# Editing a minibinder against Metev_0115

The target is the UPF0235 protein Metev_0115 from Methanosarcinaceae.

Target sequence: MSLEDAVRKSDNLVVIDISVTPNSKTINVPDNYNQWRNRIEVKLTQKAESGKANNQLIENFSEFFGVNKSSIKITSGEKSSQKSVSVKGLSYDDAVSILKSGLNDLNDL

Starting binder: SPVEERIQFLQSEIRRLFKMLRAARKQLGKHPSEGLERAIRAIKRALRPLTKRLRAALRERNQ

Folding the sequences together gives this model.
């Protein structure tokens, strides 16, 4: 499994499968790719139970992809650590290229 | 090509700033600091236009 398999095209948007670790000491969006779960890992500082983690997730993906927060929705697993997010106005190739750029730093360390 | 060179430049700058952002956030998690919070905000402000420009360059290449 590779990072490309965690991203899907659906109609006029892309869907990204993620695994969220809430209540961390730092924000990392994205943090890593998990080949066993086929998910992009993210770390958030907010607690899972307040909806604040979901808001933090959306804000950080908005910043990472350079899209408005309104273009990002949690489409699956809103109350689960294993979620899917959709990004409107982003092509499959753009999403994969941007994710790879953000994750290359981790692979080089 | 000019567009490929621009893509490579933008990817390199985004990688550099994101590396700085992750480092600053890691240090903030160890030691609260208003200076680190200001630095993080400045890095985030610098990243958004670069990511927007990368998306535009990727669309241009695919035309």
């Amino acid at each position: 499994m590779s990072l490309e398999d965690a991203v899907r095209k659906s109609d006029n948007l892309v869907v990204i499968d993620i695994s969220v670790t809430p209540n961390s000491k730092t924000i990392n969006v994205p943090d890593n790719y998990n080949q066993w779960r086929n998910r992009i890992e993210v770390k958030l500082t907010q607690k899972a139970e307040s909806g604040k983690a979901n808001n933090q997730l959306i804000e950080n993906f908005s910043e990472f992809f350079g899209v408005n927060k309104s273009s990002i929705k949690i489409t699956s697993g809103e109350k689960s650590s294993q979620k899917s997010v959709s990004v409107k106005g982003l092509s499959y190739d753009d999403a994969v290229s941007i994710l790879k750029s953000g994750l290359n730093d981790l692979n080089d360390l | 090509s000019p567009v490929e060179e621009r893509i490579q430049f933008l990817q390199s700058e985004i990688r550099r700033l994101f590396k700085m952002l992750r480092a600053a956030r890691k240090q903030l998690g160890k030691h609260p600091s208003e200076g680190l919070e200001r630095a993080i905000r400045a890095i985030k402000r610098a990243l958004r236009p670069l990511t927007k420009r990368l998306r535009a360059a990727l669309r241009e290449r695919n035309q």

Every structure and outcome here is computed, and none is measured.

## R16I/R48Y

Q: The starting binder, the first parent, has no reliably placed interface. What happens when its Arg16 (helix 1) and Arg48 (helix 2) become isoleucine and tyrosine?

A: The mutant ranks about the same and is not kept. Its placement is equally uncertain.

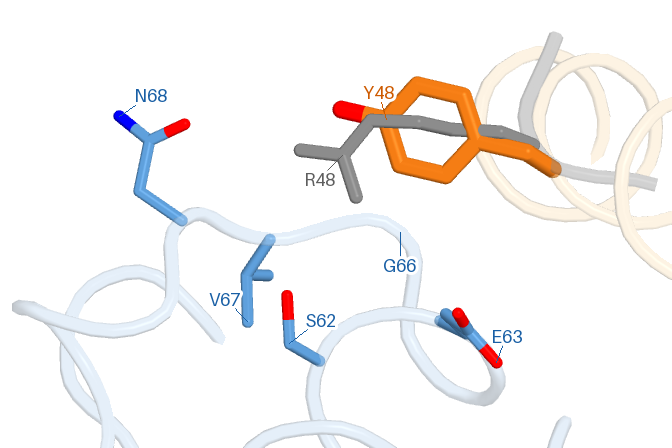
R48Y near target Ser62, Glu63 and Gly66, with the old side chain gray, the new one orange and target residues blue. In every panel, a dashed line is a polar contact in that particular model; a bond that most other predictions lack is treated as absent in the text.

## F18K/R48E

Q: Neither binder Phe18, on helix 1, nor Arg48 has a known partner. How do lysine and glutamate fare there?

A: Computed binding goes down. No dependable pose emerges to explain why.

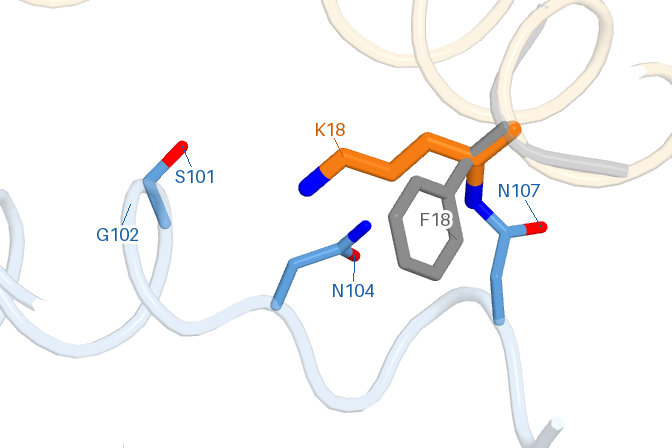
F18K near target Ser101, Gly102 and Asn104, with the parent overlaid on the new pose.

## R48D/L58F

Q: Binder Arg48 and Leu58, both on helix 2 and without established contacts, become aspartate and phenylalanine. What follows?

A: The ranking is essentially unchanged, so the parent stays. Phe58 rests against target Leu90 and Asp94, while Asp48 finds no lasting partner.

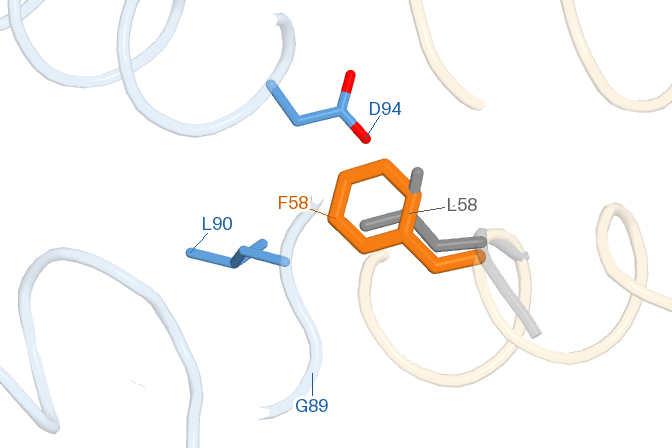
L58F beside target Leu90 and Asp94, with the parent overlaid on the new pose.

## R15F/R22Q

Q: What if binder Arg15 and Arg22, on helix 1 with no defined contacts, become phenylalanine and glutamine?

A: This mutant ranks worse. Its position on the target remains unresolved, leaving the cause unclear.

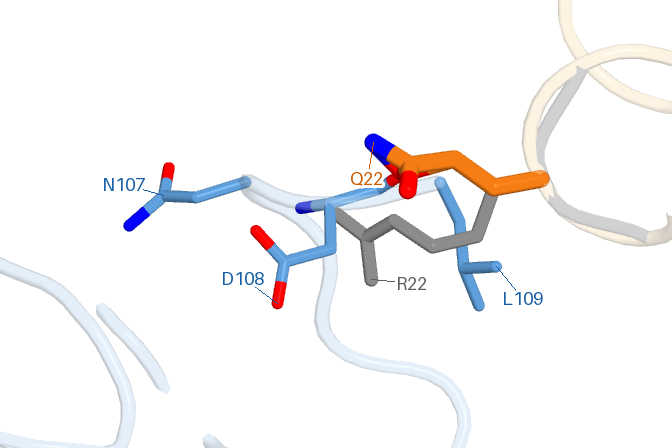
R22Q near target Asn107, Asp108 and Leu109, with the parent overlaid on the new pose.

## K44R/T51S

Q: Binder Lys44 and Thr51, on helix 2, have no assignable contacts. Do arginine and serine make a difference?

A: Computed binding goes up, and this mutant becomes the parent. Arg44 forms salt bridges with target Glu59 and Glu63, while Ser51 brushes target Glu63, Phe64 and Gly66. Arginine's broad charged tip may span the acids better than lysine, though serine could also contribute.

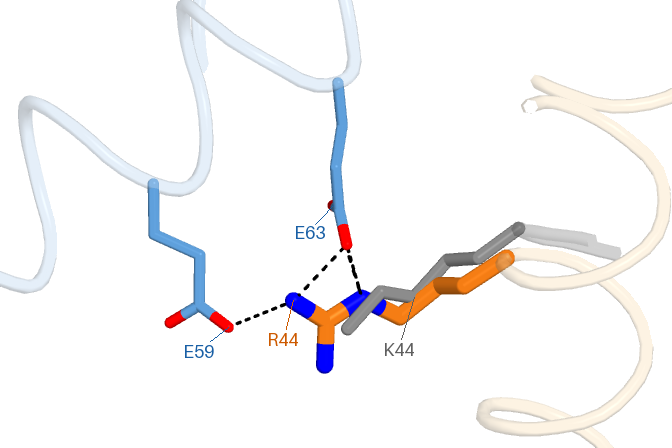
K44R beside target Glu59 and Glu63.

## R22E/L54A

Q: Binder Arg22 lies against target Leu106, and Leu54, on helix 2, grazes target Ile98. What do glutamate and alanine do in their place?

A: The mutant ranks far worse and loses its defined pose. Glu22 may be repelled by nearby target Asp31, and Ala54 may leave too little hydrophobic support.

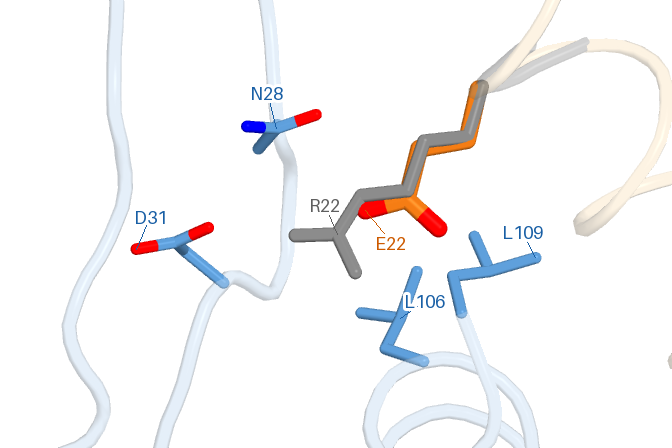
R22E near target Asp31 and Leu106, with the mutant overlaid on the parent's pose.

## R15A/R22Y

Q: Binder Arg15 forms a salt bridge with target Asp105, and Arg22 meets target Leu106. How does an alanine and tyrosine pair compare?

A: By the model, it is less likely to bind. Docking becomes uncertain, plausibly because positive charge is removed beside an acidic surface.

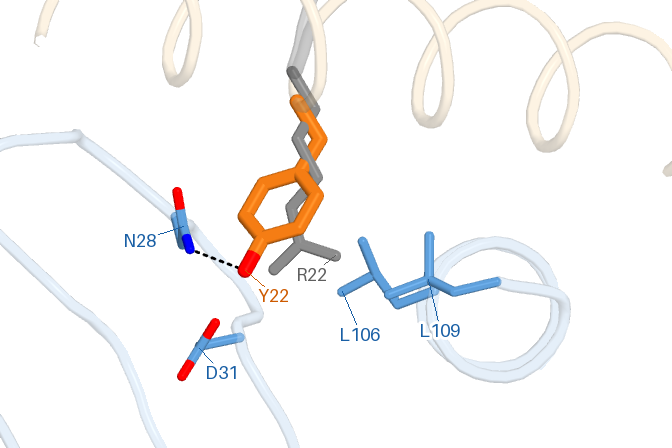
R22Y near target Asp31 and Leu106.

## K26E/L54W

Q: Binder Lys26, on helix 1, skims target Thr26, as Leu54 does target Ile98. What comes of glutamate and tryptophan here?

A: Computed binding falls sharply, with no reliable pose. Tryptophan may be too bulky. Both shrinking and enlarging Leu54 accompany large losses, although neither edit is tested alone.

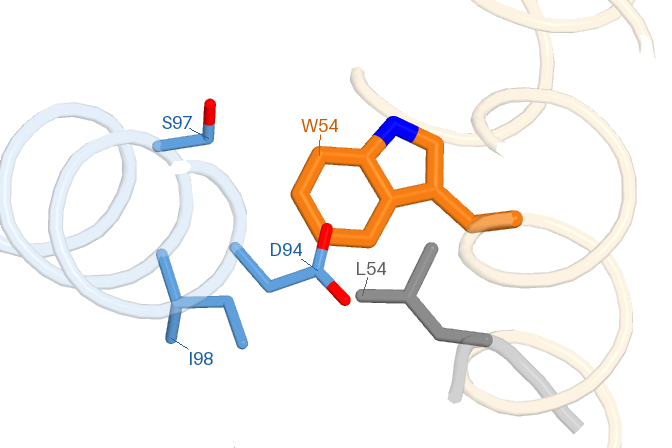
L54W near target Asp94, Ser97 and Ile98.

## F18M/S51Y

Q: Binder Phe18 packs against target Phe64, and Ser51 lightly meets target residues 63, 64 and 66. What if they become methionine and tyrosine?

A: The pair is computed to be unfavorable, and the pose is no longer clear. Methionine gives up aromatic packing, while tyrosine may crowd the target backbone.

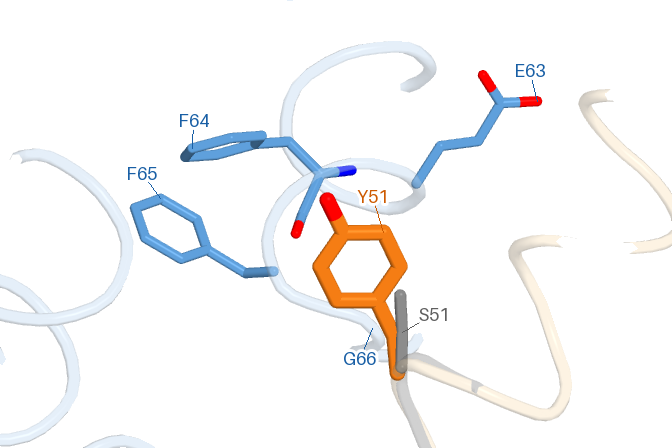
S51Y near target Glu63, Phe64, Phe65 and Gly66, with the mutant overlaid on the parent's pose.

## Q11M/R15Q/F18N/K52H

Q: Binder Gln11 grazes target Ser97 and Ser101, Arg15 pairs with target Asp105, Phe18 meets target Phe64, and Lys52 has no regular partner. How does replacing all four turn out?

A: It ranks worse, without a trustworthy pose. Losing the salt bridge or the hydrophobic ring could be responsible.

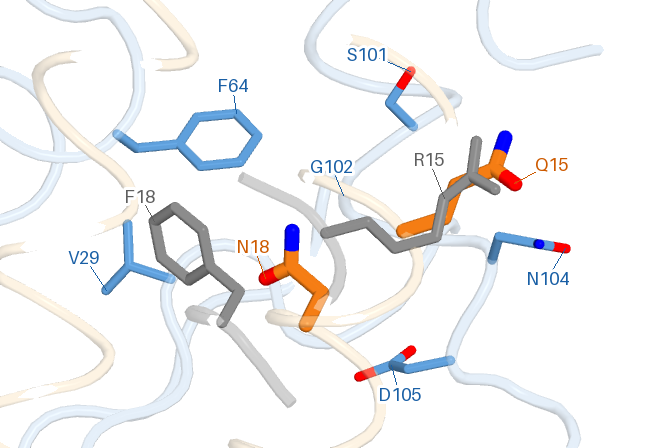
R15Q and F18N near target Phe64, Ser101 and Asp105.

## K26E/G29A/K30D/N62R

Q: Binder Lys26 and Gly29, late in helix 1, just reach target Thr26 and Lys25, respectively. Binder Lys30 and Asn62 make no consistent contact. What do these four edits bring?

A: The mutant ranks far better and becomes the parent. Glu26 settles against target Thr26 and Ala29 against target Lys25. Asp30 forms a salt bridge with that lysine, and Arg62, ending helix 2, forms one with target Asp94. Binder Phe18 gains target Val29 and Pro30, and Ile14 gains target Ser101.

Matching charges at both ends of the interface probably helps, though no single edit can be credited. Glu26's presence here also points toward Trp54 as the trouble in K26E/L54W.

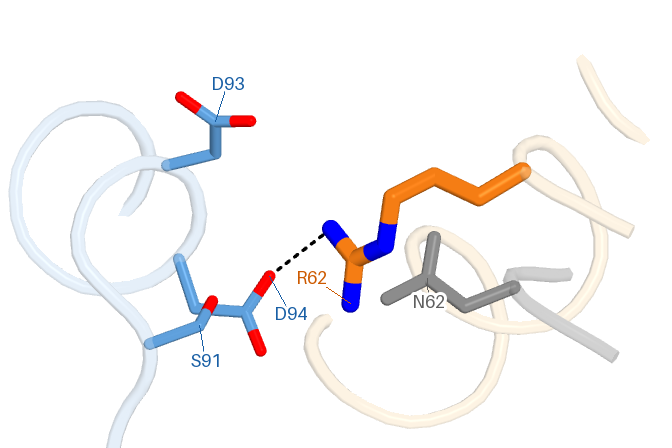
N62R beside target Ser91, Asp93 and Asp94.

## F18Y/E26Q/R48Q/R55N

Q: Binder Phe18 contacts target Val29, Pro30, Phe64 and Gly102, and Glu26 contacts target Thr26. Arg48 hydrogen-bonds to target Ser62 and the Val67 backbone. Arg55 bonds to the target's Gly66 backbone and lies along its Leu90, Asp94 and Ile98. How do these four polar replacements fare?

A: Computed binding goes down. Tyr18 retains only target Phe64, Gln26 and Gln48 hardly reach the target, and Asn55 bonds to the target's Phe65 backbone without arginine's packing. The shorter amides probably lack the necessary reach.

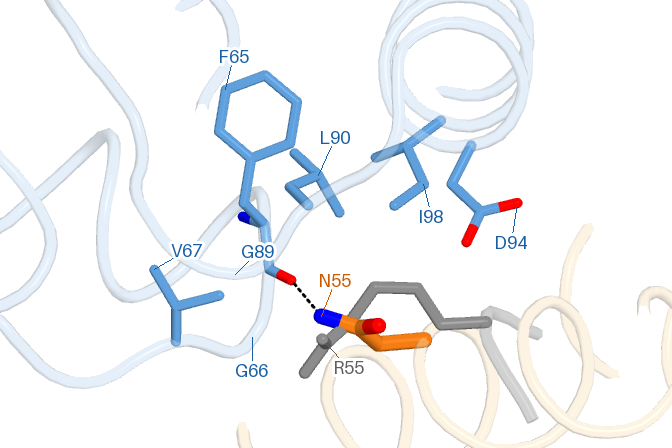
R55N near target Phe65, Gly66, Leu90 and Ile98.

## A29F/R62D

Q: Binder Ala29 rests on target Lys25, and Arg62 pairs with target Asp94. What is the effect of phenylalanine and aspartate?

A: The edits are computed to be strongly unfavorable. Phe29 still meets target Lys25, but Asp62 loses the salt bridge and sits close to target Asp93. Repulsion is the likelier cause, though a cost from phenylalanine is possible.

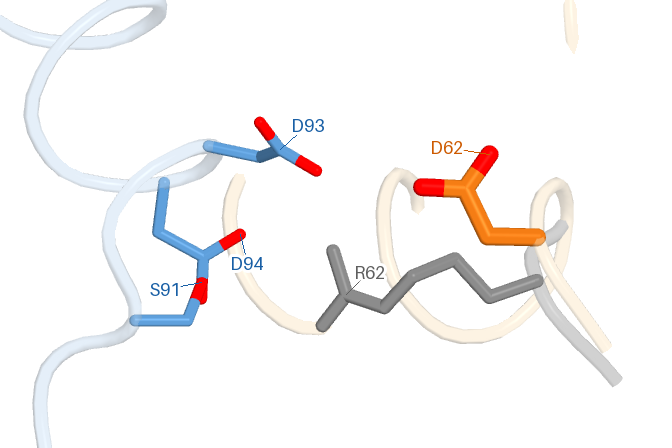
R62D beside target Asp93 and Asp94.

## R25L/R44Q/R48I/R55K

Q: Binder Arg25 hydrogen-bonds to target Asn60 and the Ile27 backbone. Arg44 pairs with target Glu59 and Glu63, while Arg48 and Arg55 bond to the target loop at Val67 and Gly66. What happens when all four are replaced?

A: The model finds the mutant much less likely to bind and cannot place it reliably. Leucine and isoleucine side chains cannot hydrogen-bond, glutamine is uncharged, and lysine has fewer donors than arginine, so the losses probably add up.

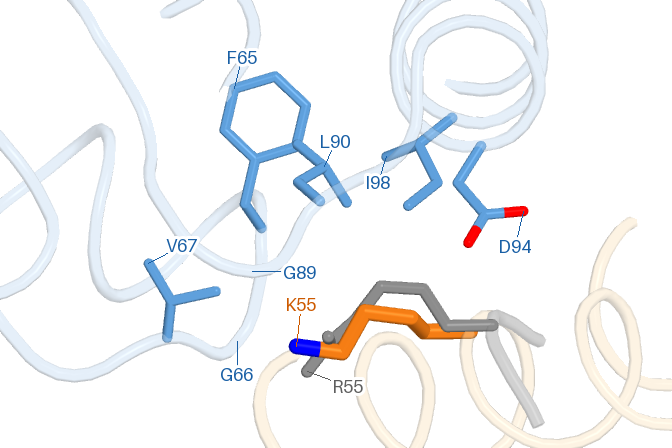
R55K near target Gly66, Leu90, Asp94 and Ile98.

## R15S/R22H/R44K/R62N

Q: Binder Arg15 leans on target Asp105, and Arg22 bonds to the target backbone at Pro30 and Asp31. Arg44 and Arg62 hold their salt bridges. How do serine, histidine, lysine and asparagine compare?

A: They rank far worse, and the pose becomes uncertain. Positions 44 and 62 revert to their starting residues, consistent with those arginines mattering, but the other edits may share the cost.

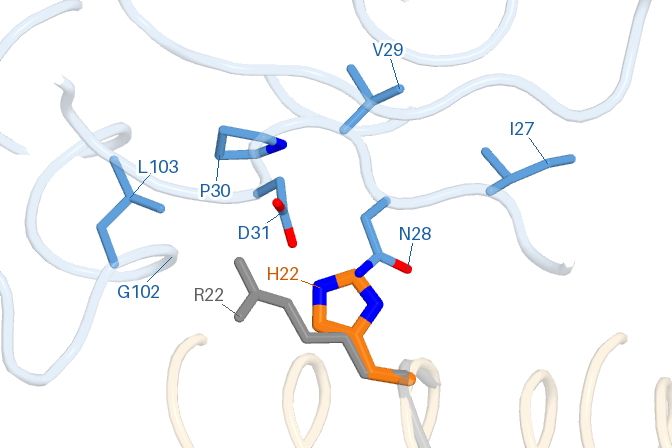
R22H near target Val29, Pro30 and Asp31.

## Q11E/I14M

Q: On helix 1, binder Gln11 hydrogen-bonds to target Ser97, and Ile14 sits against target Ser101. What do glutamate and methionine change?

A: Computed binding rises, making this the new parent. Glu11 only brushes the serines, but Met14 reaches target Phe64, and binder Leu47 gains contact with target Glu63. Methionine's longer, flexible chain may find better hydrophobic packing, outweighing the lost hydrogen bonds of Gln11 and of binder Arg25 to target Ile27.

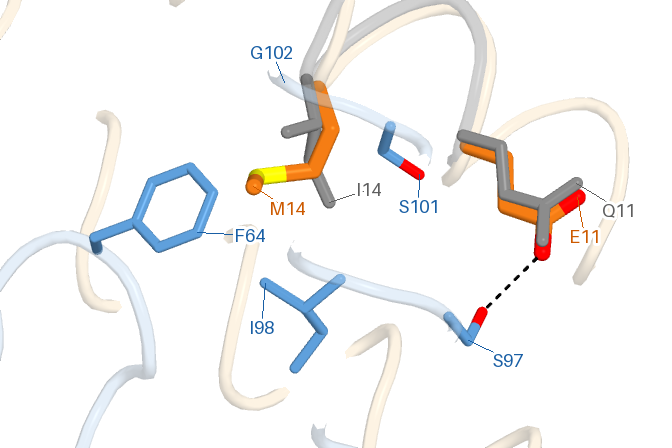
I14M and Q11E near target Phe64, Ser97 and Ser101.

## P2A/M14I

Q: Binder Pro2 makes no persistent target contact, while Met14 touches target Phe64. What results from alanine and isoleucine?

A: The mutant ranks worse. Ile14 returns to target Ser101, and binder Leu47 loses target Glu63, although Arg25 regains its backbone bond. Since Ala2 also lacks steady contacts and Glu11 remains, methionine is the likely source of the previous gain.

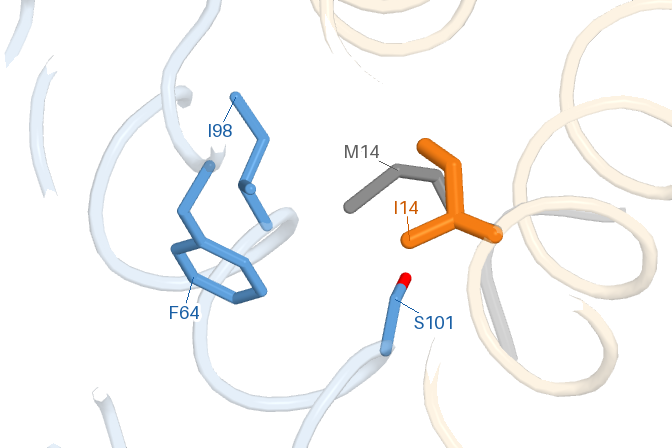
M14I near target Phe64, Ile98 and Ser101.

## R15N/R25L/K52R/R55Y

Q: Binder Arg15 now touches target Asn104, Arg25 bonds to target Asn60, and Lys52 rests on target Gly66. Arg55 bonds to the target backbone at Gly66 and Gly89. How does this set of replacements perform?

A: Computed binding drops steeply, and no dependable pose remains. Leu25 and Tyr55 probably cannot reproduce the arginines' hydrogen bonds, though the four edits cannot be separated.

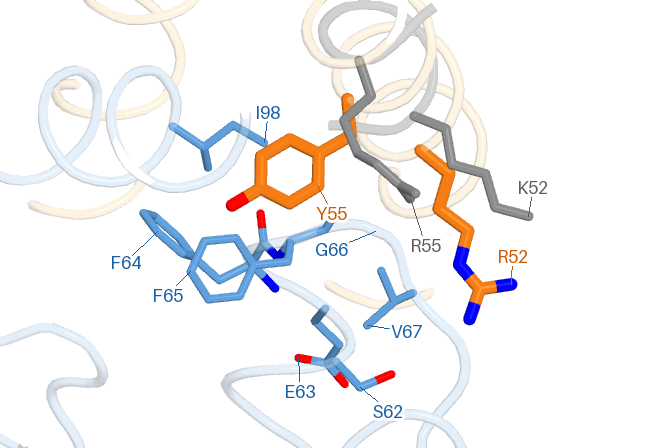
R55Y and K52R near target Phe65, Gly66 and Ile98, with the mutant overlaid on the parent's pose.

## What the target wants

The best design carries Q11E/I14M/K26E/G29A/K30D/K44R/T51S/N62R. It ranks far better than the start and has a confidently predicted interface.

Final binder: SPVEERIQFLESEMRRLFKMLRAAREQLADHPSEGLERAIRAIRRALRPLSKRLRAALRERRQ

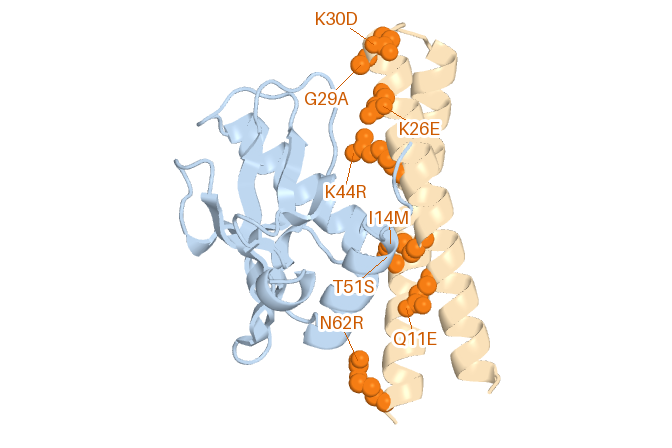
The final complex, with the target pale blue, the binder pale orange and side chains that differ from the start as orange spheres.

The predictions favor a hydrophobic center around target Phe64, supplied by binder Met14, Phe18 and Leu47. Small Ser51 fits alongside, hydrogen-bonding to that target residue's backbone.

Around this center, they favor arginines. Binder Arg22 pairs with target Asp31, Arg44 with target Glu59 and Glu63, and Arg62 with target Asp94. Binder Arg25, Arg48 and Arg55 donate hydrogen bonds to target Asn60, Ser62 and loop backbones, with Arg55 also covering target Leu90 and Ile98. At one edge, binder Ala29 packs against target Lys25.

With the caution that edits always come in groups, the predictions argue against acids at binder positions 22 and 62, polar replacements for Phe18, bulk at 51, large size changes at 54, and trading the interface arginines for shorter or uncharged side chains.